A phenylalanine sits on a strand of the YlxR family protein from Agrococcus, with a loop on one side and helices nearby. This aromatic ring is the landmark of the site covered by our 92-residue minibinder.

Target sequence: MRTCLGCRKREAPSELLRLVARAGFATADQRRRLPGRGAWVHPTAECLAKAEPRLRRALKSDALDTSHLREYAELDSTESQNEGMKHTMDN

Starting binder: QHPFIVFEGKNPSDEEIEVDQFGYHFKARVRIVKKRAFLIATYKSGKVREFLLEFVGSPKKLAGREWVRAKAFLKKKPIIEVAMPYEWLLLQ

Co-folded model of the target and the binder:
């Protein structure tokens, strides 16, 4: 179980996005192979926005760029345009 | 949702990153020709696609390096954003 940094609810790790600091950027670590402290957040606009001001402390990174996090939210994701690979070959 | 990948190597030719985020799965590297940057995506099928990277914002200093950000688009939708060292553009 992991706690979402945004809403503070406990979840199975599979329900959350792991974020780590890479070269000062907050980046997604879906394979959970990247070293370092992680923060766990629901991939929703609400939880990412709530998590954003907490990430520097959570990841122990004073200089952290979080400007791209809104792109991690689940929006109209069914329209992925990574043709061929997303539709048939990803599975 | 689309992946955000940070390329940290000295040269574009030295780094290929497996992208496995938000349903996108391919190996990514950057190729730079003069002042243009291209994302080279190699899919599981072996298909290779090249996308022009469109730089976004201004260069930014972070963690002791200067970074540029760029997005690749397909049918006007962003499919990936990358950060790469600014010096990669100066190696031409």
């Amino acid at each position: 179980m992991r706690t979402c940094l945004g809403c503070r609810k406990r979840e199975a790790p599979s329900e959350l996005l792991r974020l780590v600091a890479r070269a000062g950027f907050a980046t997604a670590d879906q394979r959970r192979r990247l070293p370092g402290r992680g923060a766990w957040v629901h991939p929703t606009a609400e939880c990412l926005a709530k998590a954003e001001p907490r990430l520097r402390r959570a990841l122990k990174s004073d200089a952290l760029d979080t400007s791209h996090l809104r792109e991690y939210a689940e929006l109209d994701s069914t329209e992925s345009q990574n043709e061929g690979m997303k539709h048939t070959m990803d599975n | 949702q689309h992946p955000f990948i940070v390329f940290e190597g000295k040269n574009p030719s030295d780094e290929e990153i497996e992208v496995d985020q938000f349903g996108y799965h391919f190996k990514a590297r950057v190729r730079i020709v003069k002042k243009r940057a291209f994302l080279i995506a190699t899919y599981k099928s072996g298909k290779v696609r090249e996308f022009l990277l469109e730089f976004v914002g201004s260069p930014k200093k972070l963690a002791g390096r200067e970074w540029v950000r760029a997005k690749a688009f397909l049918k006007k939708k962003p499919i990936i954003e990358v950060a790469m060292p600014y010096e990669w553009l100066l190696l031409q």

Every structure here, and every gain, loss or tie, is a computed estimate rather than a measurement. Replacements are always in the binder, and each mutant is compared with the reference, the best design so far.

## Positions 6 and 83

Q: Binder Val6 and Ala83 both pack against that landmark, target Phe25. What is the outcome with glutamine in place of each?

A: Predicted binding is impaired, and no reliable pose emerges. Longer, polar side chains probably suit the ring less well than small hydrophobic ones.

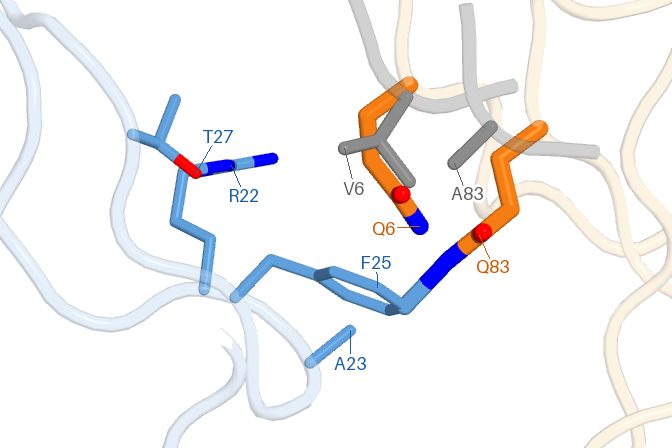
Glutamine in place of Val6 and Ala83 near target Arg22 and Phe25, with old side chains gray, new ones orange and target residues blue. In every panel, a dashed line is a polar contact in that particular model; the description keeps to bonds found in a majority of the models.

## Positions 8, 20 and 77

Q: Suppose we put glycine in place of Glu8, asparagine in place of Asp20 and methionine in place of Lys77. The originals touch target Arg22 and Ala23, Arg31, and Gln81, respectively. Which way would binding move?

A: Downward, by prediction, with no dependable pose. Removing two acids beside target arginines, including the salt bridge to Arg22, is a plausible cause.

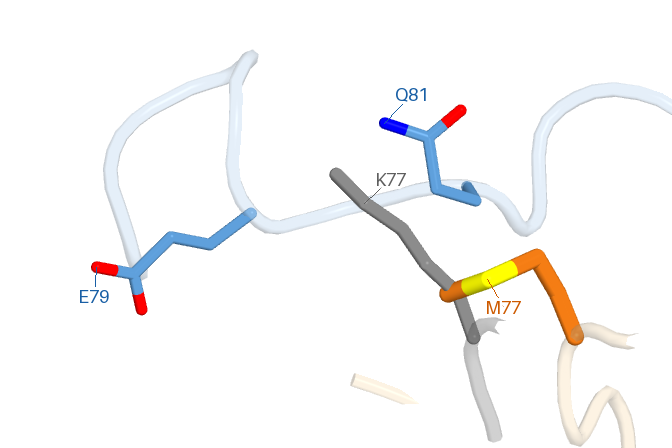
Methionine in place of Lys77, with target Glu79 and Gln81.

## Positions 62, 63 and 77

Q: Binder Leu62 touches target Gly24, Phe25 and Ala63, while binder Ala63 touches target Ala23, and Lys77 target Gln81. With asparagine in place of Leu62, lysine in place of Ala63 and glycine in place of Lys77, does the mutant match, exceed or trail the reference?

A: It roughly matches it in modelled binding. Asn62 hydrogen-bonds to the backbone of target Gly24, Lys63 packs on the same residue, and Gly77 has no lasting contact. Gains and losses may cancel.

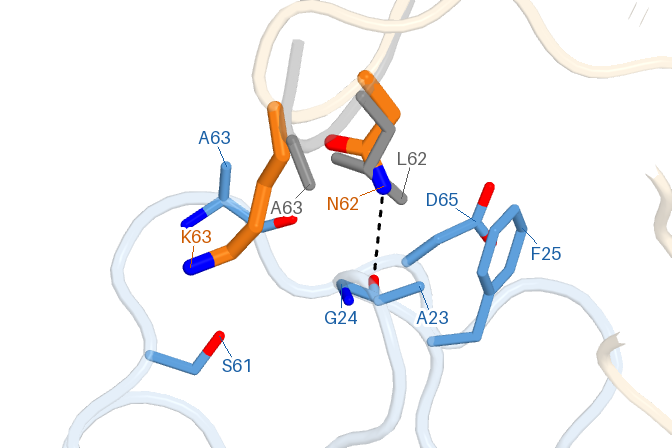
Asparagine in place of Leu62 and lysine in place of Ala63, around target Ala23, Gly24 and Phe25.

## Positions 4 and 45

Q: Could tryptophan in place of both Phe4 and Ser45 cost the binder some grip? Phe4 rests on target Phe25 and His68, while Ser45 has no regular partner.

A: Yes, the predicted grip loosens sharply, and no convincing pose remains. Tryptophan may be too bulky at position 4, though position 45 could share the blame.

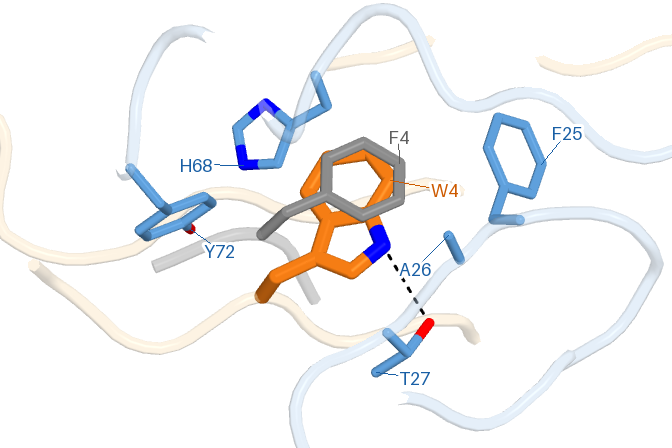
Tryptophan in place of Phe4, with target Phe25, His68 and Tyr72.

## Positions 2, 19 and 74

Q: Does tryptophan in place of His2, with threonine in place of Val19 and glutamate in place of Leu74, reduce binding? His2 grazes target Glu71 and Tyr72, and the others have no stable contact.

A: No, predicted binding increases, and this becomes the reference. Trp2 lies against target Glu71, Tyr72 and Leu75, with a backbone hydrogen bond to Tyr72. Thr19 and Glu74 only brush the target, so the broad ring covering this helix is the likeliest contributor.

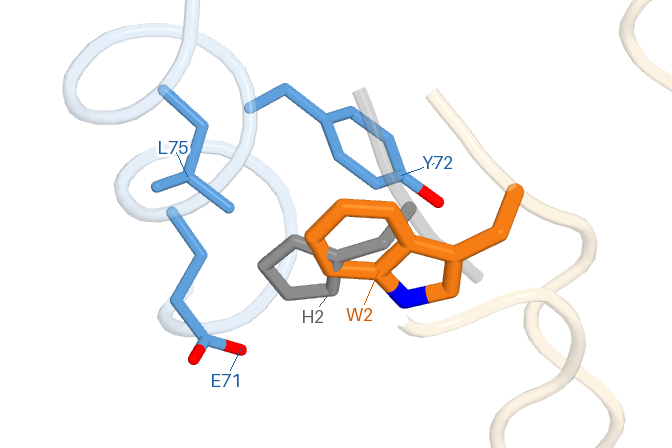
Tryptophan in place of His2, with target Glu71, Tyr72 and Leu75.

## Positions 67 and 75

Q: Binder Trp67 packs on target Ala23 and Phe25, and Lys75 on target Met85. What follows from phenylalanine in place of Trp67 and aspartate in place of Lys75?

A: Computed binding is impaired. Phe67 keeps both partners, but Asp75 loses the methionine, perhaps because it is too short to reach.

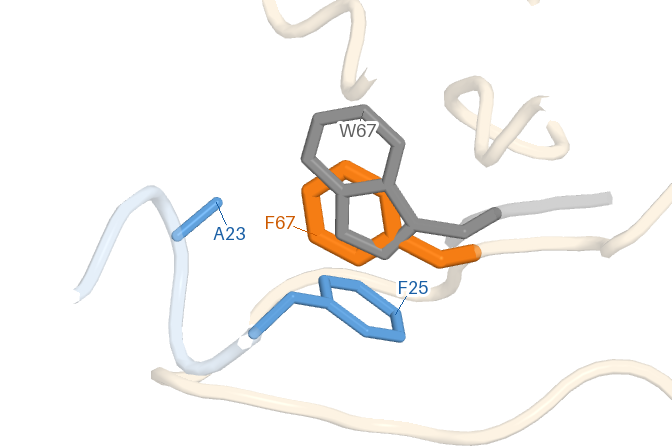
Phenylalanine in place of Trp67, with target Ala23 and Phe25.

## Positions 62, 67 and 75

Q: Imagine the same pair, phenylalanine in place of Trp67 and aspartate in place of Lys75, plus serine in place of Leu62, which touches target Gly24, Phe25 and Ala63. Where would binding go?

A: Probably nowhere, as the prediction stays about level with the reference. Ser62 hydrogen-bonds to the backbone of target Ala23 and still touches Phe25. As the only difference from the previous mutant, serine appears to offset that loss.

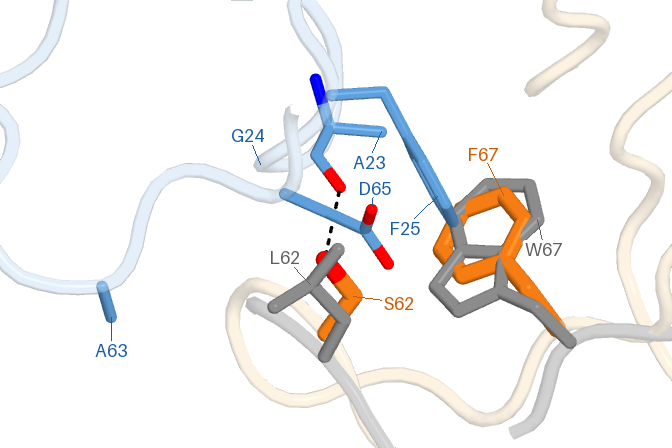
Serine in place of Leu62 and phenylalanine in place of Trp67, with target Ala23, Gly24 and Phe25.

## Positions 2 and 52

Q: Binder Trp2 covers target Glu71, Tyr72 and Leu75, while Leu52 has no steady partner. How does histidine in place of Trp2, with arginine in place of Leu52, compare with the reference?

A: It falls short in predicted binding. The pose shifts, His2 holds only target Glu71, and Arg52 finds no partner. The smaller ring seems to cover too little helix.

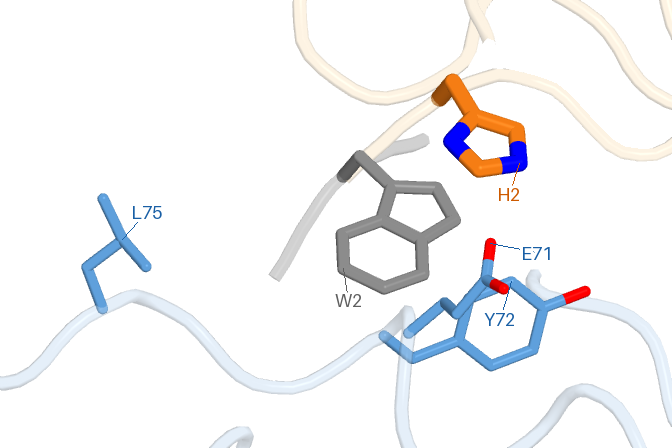
Histidine in place of Trp2, with target Glu71, Tyr72 and Leu75.

## Positions 1 and 67

Q: Could proline in place of Gln1 and phenylalanine in place of Trp67 weaken the hold? Gln1 hydrogen-bonds to the backbone of target Pro43 and touches Tyr72, while Trp67 meets target Ala23 and Phe25.

A: No, the modelled hold tightens, giving a new reference. Pro1 packs on target Ala45 and Tyr72, and Phe67 keeps the old contacts. Proline's nonpolar ring may suit this spot, but its effect is not isolated.

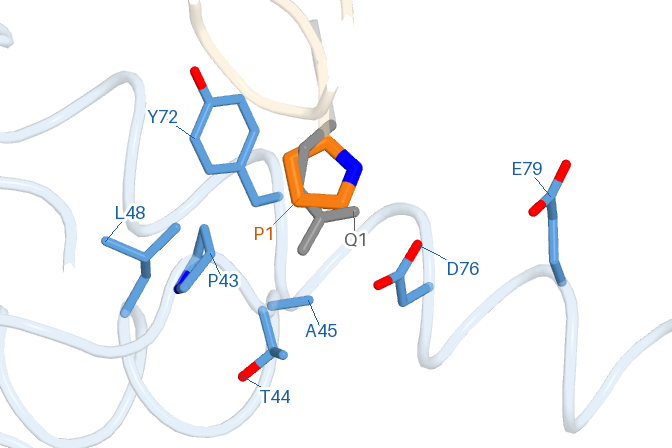
Proline in place of Gln1, with target Pro43, Ala45 and Tyr72.

## Positions 2 and 62

Q: Does binding drop with histidine in place of Trp2 and glutamate in place of Leu62? Trp2 lies on the target's Tyr72 helix, and Leu62 on target Gly24 and Phe25.

A: Yes, the predicted drop is large. In a shifted pose, His2 keeps only the backbone bond to target Tyr72, and Glu62 leaves Phe25 while touching Ala23 and Gly24. Lost packing at both positions probably matters.

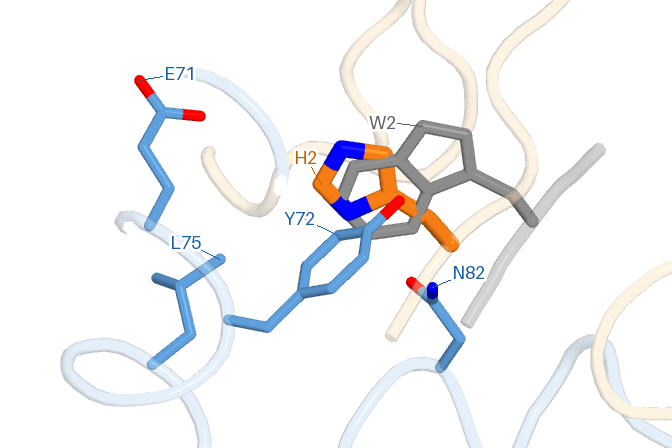
Histidine in place of Trp2, with target Glu71, Tyr72 and Leu75.

## Positions 13 and 62

Q: Binder Ser13 has no lasting contact, and Leu62 touches target Gly24 and Phe25. What comes of aspartate in place of Ser13 and serine in place of Leu62?

A: Predicted binding improves, and both replacements enter the reference. Asp13 has no partner either, while Ser62 again bonds to the backbone of target Ala23 and touches Phe25. A small hydroxyl seems well matched to this loop.

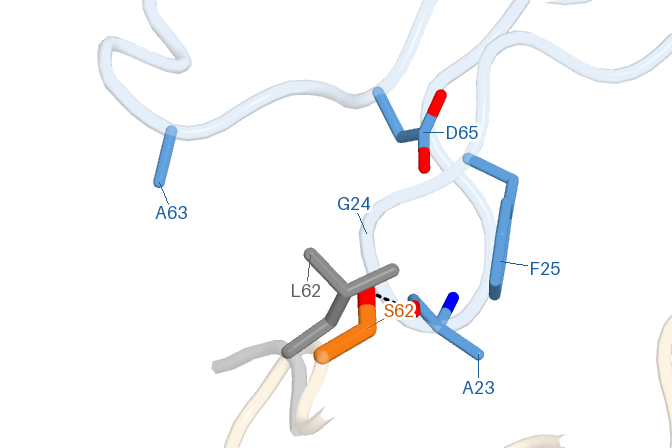
Serine in place of Leu62, with target Ala23, Gly24 and Phe25.

## Positions 24 and 63

Q: If the reference acquired alanine in place of Tyr24 and tyrosine in place of Ala63, which way would binding move? The originals pack on target Met85 and Ala23, respectively.

A: Most likely downward, the model says. Ala24 loses the methionine, and Tyr63 stays on target Ala23 as the pose shifts. Lost packing or added bulk could be responsible.

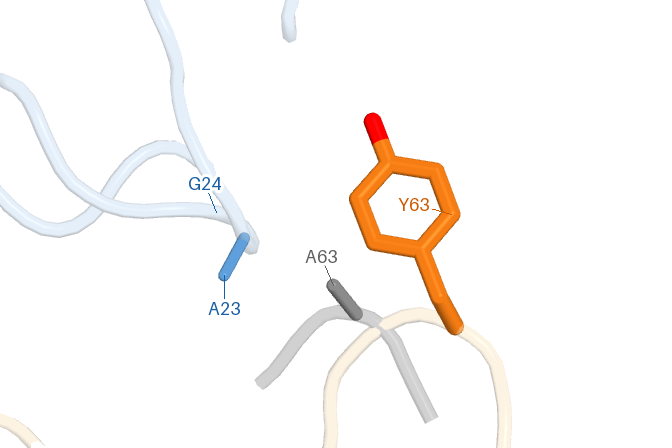
Tyrosine in place of Ala63, with target Ala23 and Gly24.

## Positions 6 and 81

Q: Binder Val6 touches target Arg22, Phe25 and Thr27, and Glu81 sits near the like charge of target Glu71. Does glutamine in place of Val6, with leucine in place of Glu81, retain, exceed or fall short of the reference's binding?

A: It falls far short in the prediction. The pose moves, Gln6 only skims target Arg22 and Ala23, and Leu81 packs on target Phe25 and His68. Glutamine again looks a poor substitute for valine, though both replacements may contribute.

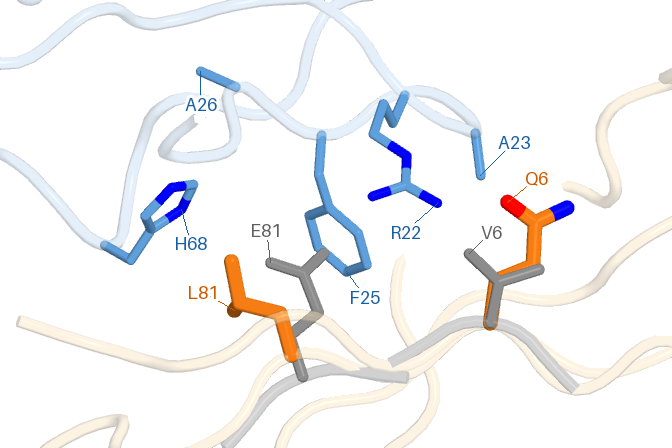
Glutamine in place of Val6 and leucine in place of Glu81 near target Arg22, Phe25 and His68, with the old binder laid onto the new pose.

## Positions 60 and 74

Q: Could glutamine in place of Lys60 and threonine in place of Glu74 loosen the grip? Lys60 forms a salt bridge with target Asp65, while Glu74 has no consistent contact.

A: No, the expected grip stays about as before, and the reference stands. Gln60 hydrogen-bonds to target Asp65 and packs on Phe25, apparently making up for the salt bridge. Thr74 has no partner.

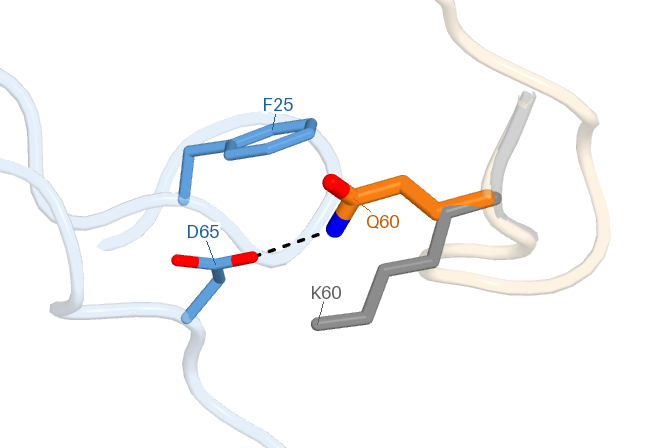
Glutamine in place of Lys60, with target Phe25 and Asp65.

## Positions 43 and 71

Q: Binder Tyr43 touches target His87, and Lys71 forms a salt bridge with target Glu71. Do phenylalanine in place of Tyr43 and proline in place of Lys71 reduce binding?

A: Yes, computed binding declines. Phe43 now touches target Met89, Asp90 and Asn91, while Pro71 loses the salt bridge. Proline also lacks a backbone NH and may disturb its strand.

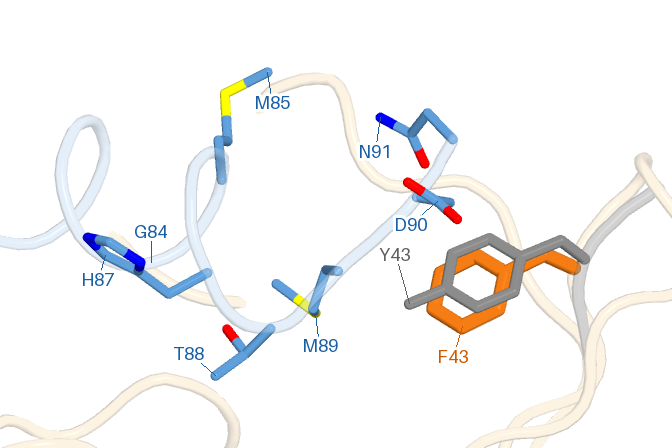
Phenylalanine in place of Tyr43, with target His87, Met89, Asp90 and Asn91.

## Positions 62 and 81

Q: Binder Ser62 contacts target Ala23 and Phe25, and Glu81 lies near target Glu71. What is the outcome of glycine in place of Ser62 and glutamine in place of Glu81?

A: Predicted binding is heavily impaired. The pose shifts, Gly62 hardly reaches target Ala23, and Gln81 packs on target His68. Losing the serine's hydrogen bond may matter. Both mutants lacking Glu81 fare badly despite removing an apparent repulsion, which its contacts don't explain.

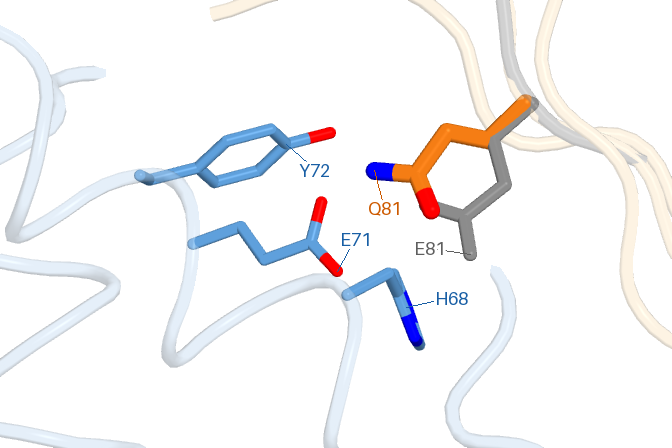
Glutamine in place of Glu81 near target His68, Glu71 and Tyr72, with the old binder laid onto the new pose.

## What the target wants

The best design carries Pro1, Trp2, Asp13, Thr19, Ser62, Phe67 and Glu74. Its predicted binding is far better than the start's, with a confidently modelled interface.

Final binder: PWPFIVFEGKNPDDEEIETDQFGYHFKARVRIVKKRAFLIATYKSGKVREFLLEFVGSPKKSAGREFVRAKAFEKKKPIIEVAMPYEWLLLQ

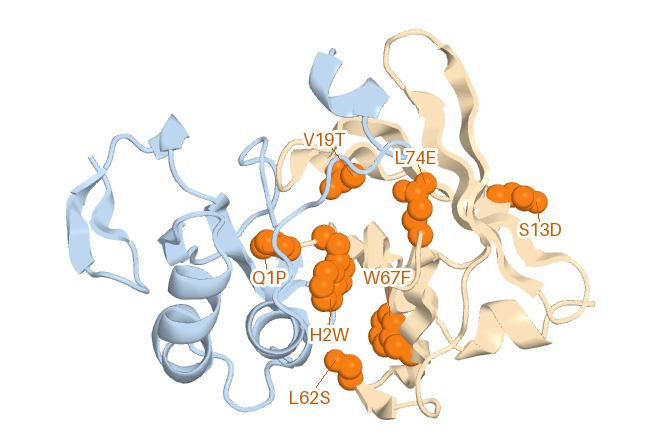
The final complex, with the target pale blue, the binder pale orange and side chains that differ from the start as orange spheres.

The predictions favor hydrophobic cover for target Phe25 from binder Phe4, Val6, Phe67 and Ala83, and for target Tyr72 from binder Pro1, Trp2 and Phe22. At position 62 they favor a small hydrogen-bonding side chain that reaches the target's loop backbone. Around these patches, binder acids at 8, 15 and 18 pair with target Arg22 and Arg31, while binder Arg69 and Lys71 pair with target Asp65 and Glu71. Position 60 appears to accept lysine or glutamine.

The predictions disfavor mutants that shrink Trp2, enlarge Phe4, put glutamine at 6, glycine or glutamate at 62 or proline at 71, or replace Glu81. Each of these came with other replacements, so the individual warnings remain inferences.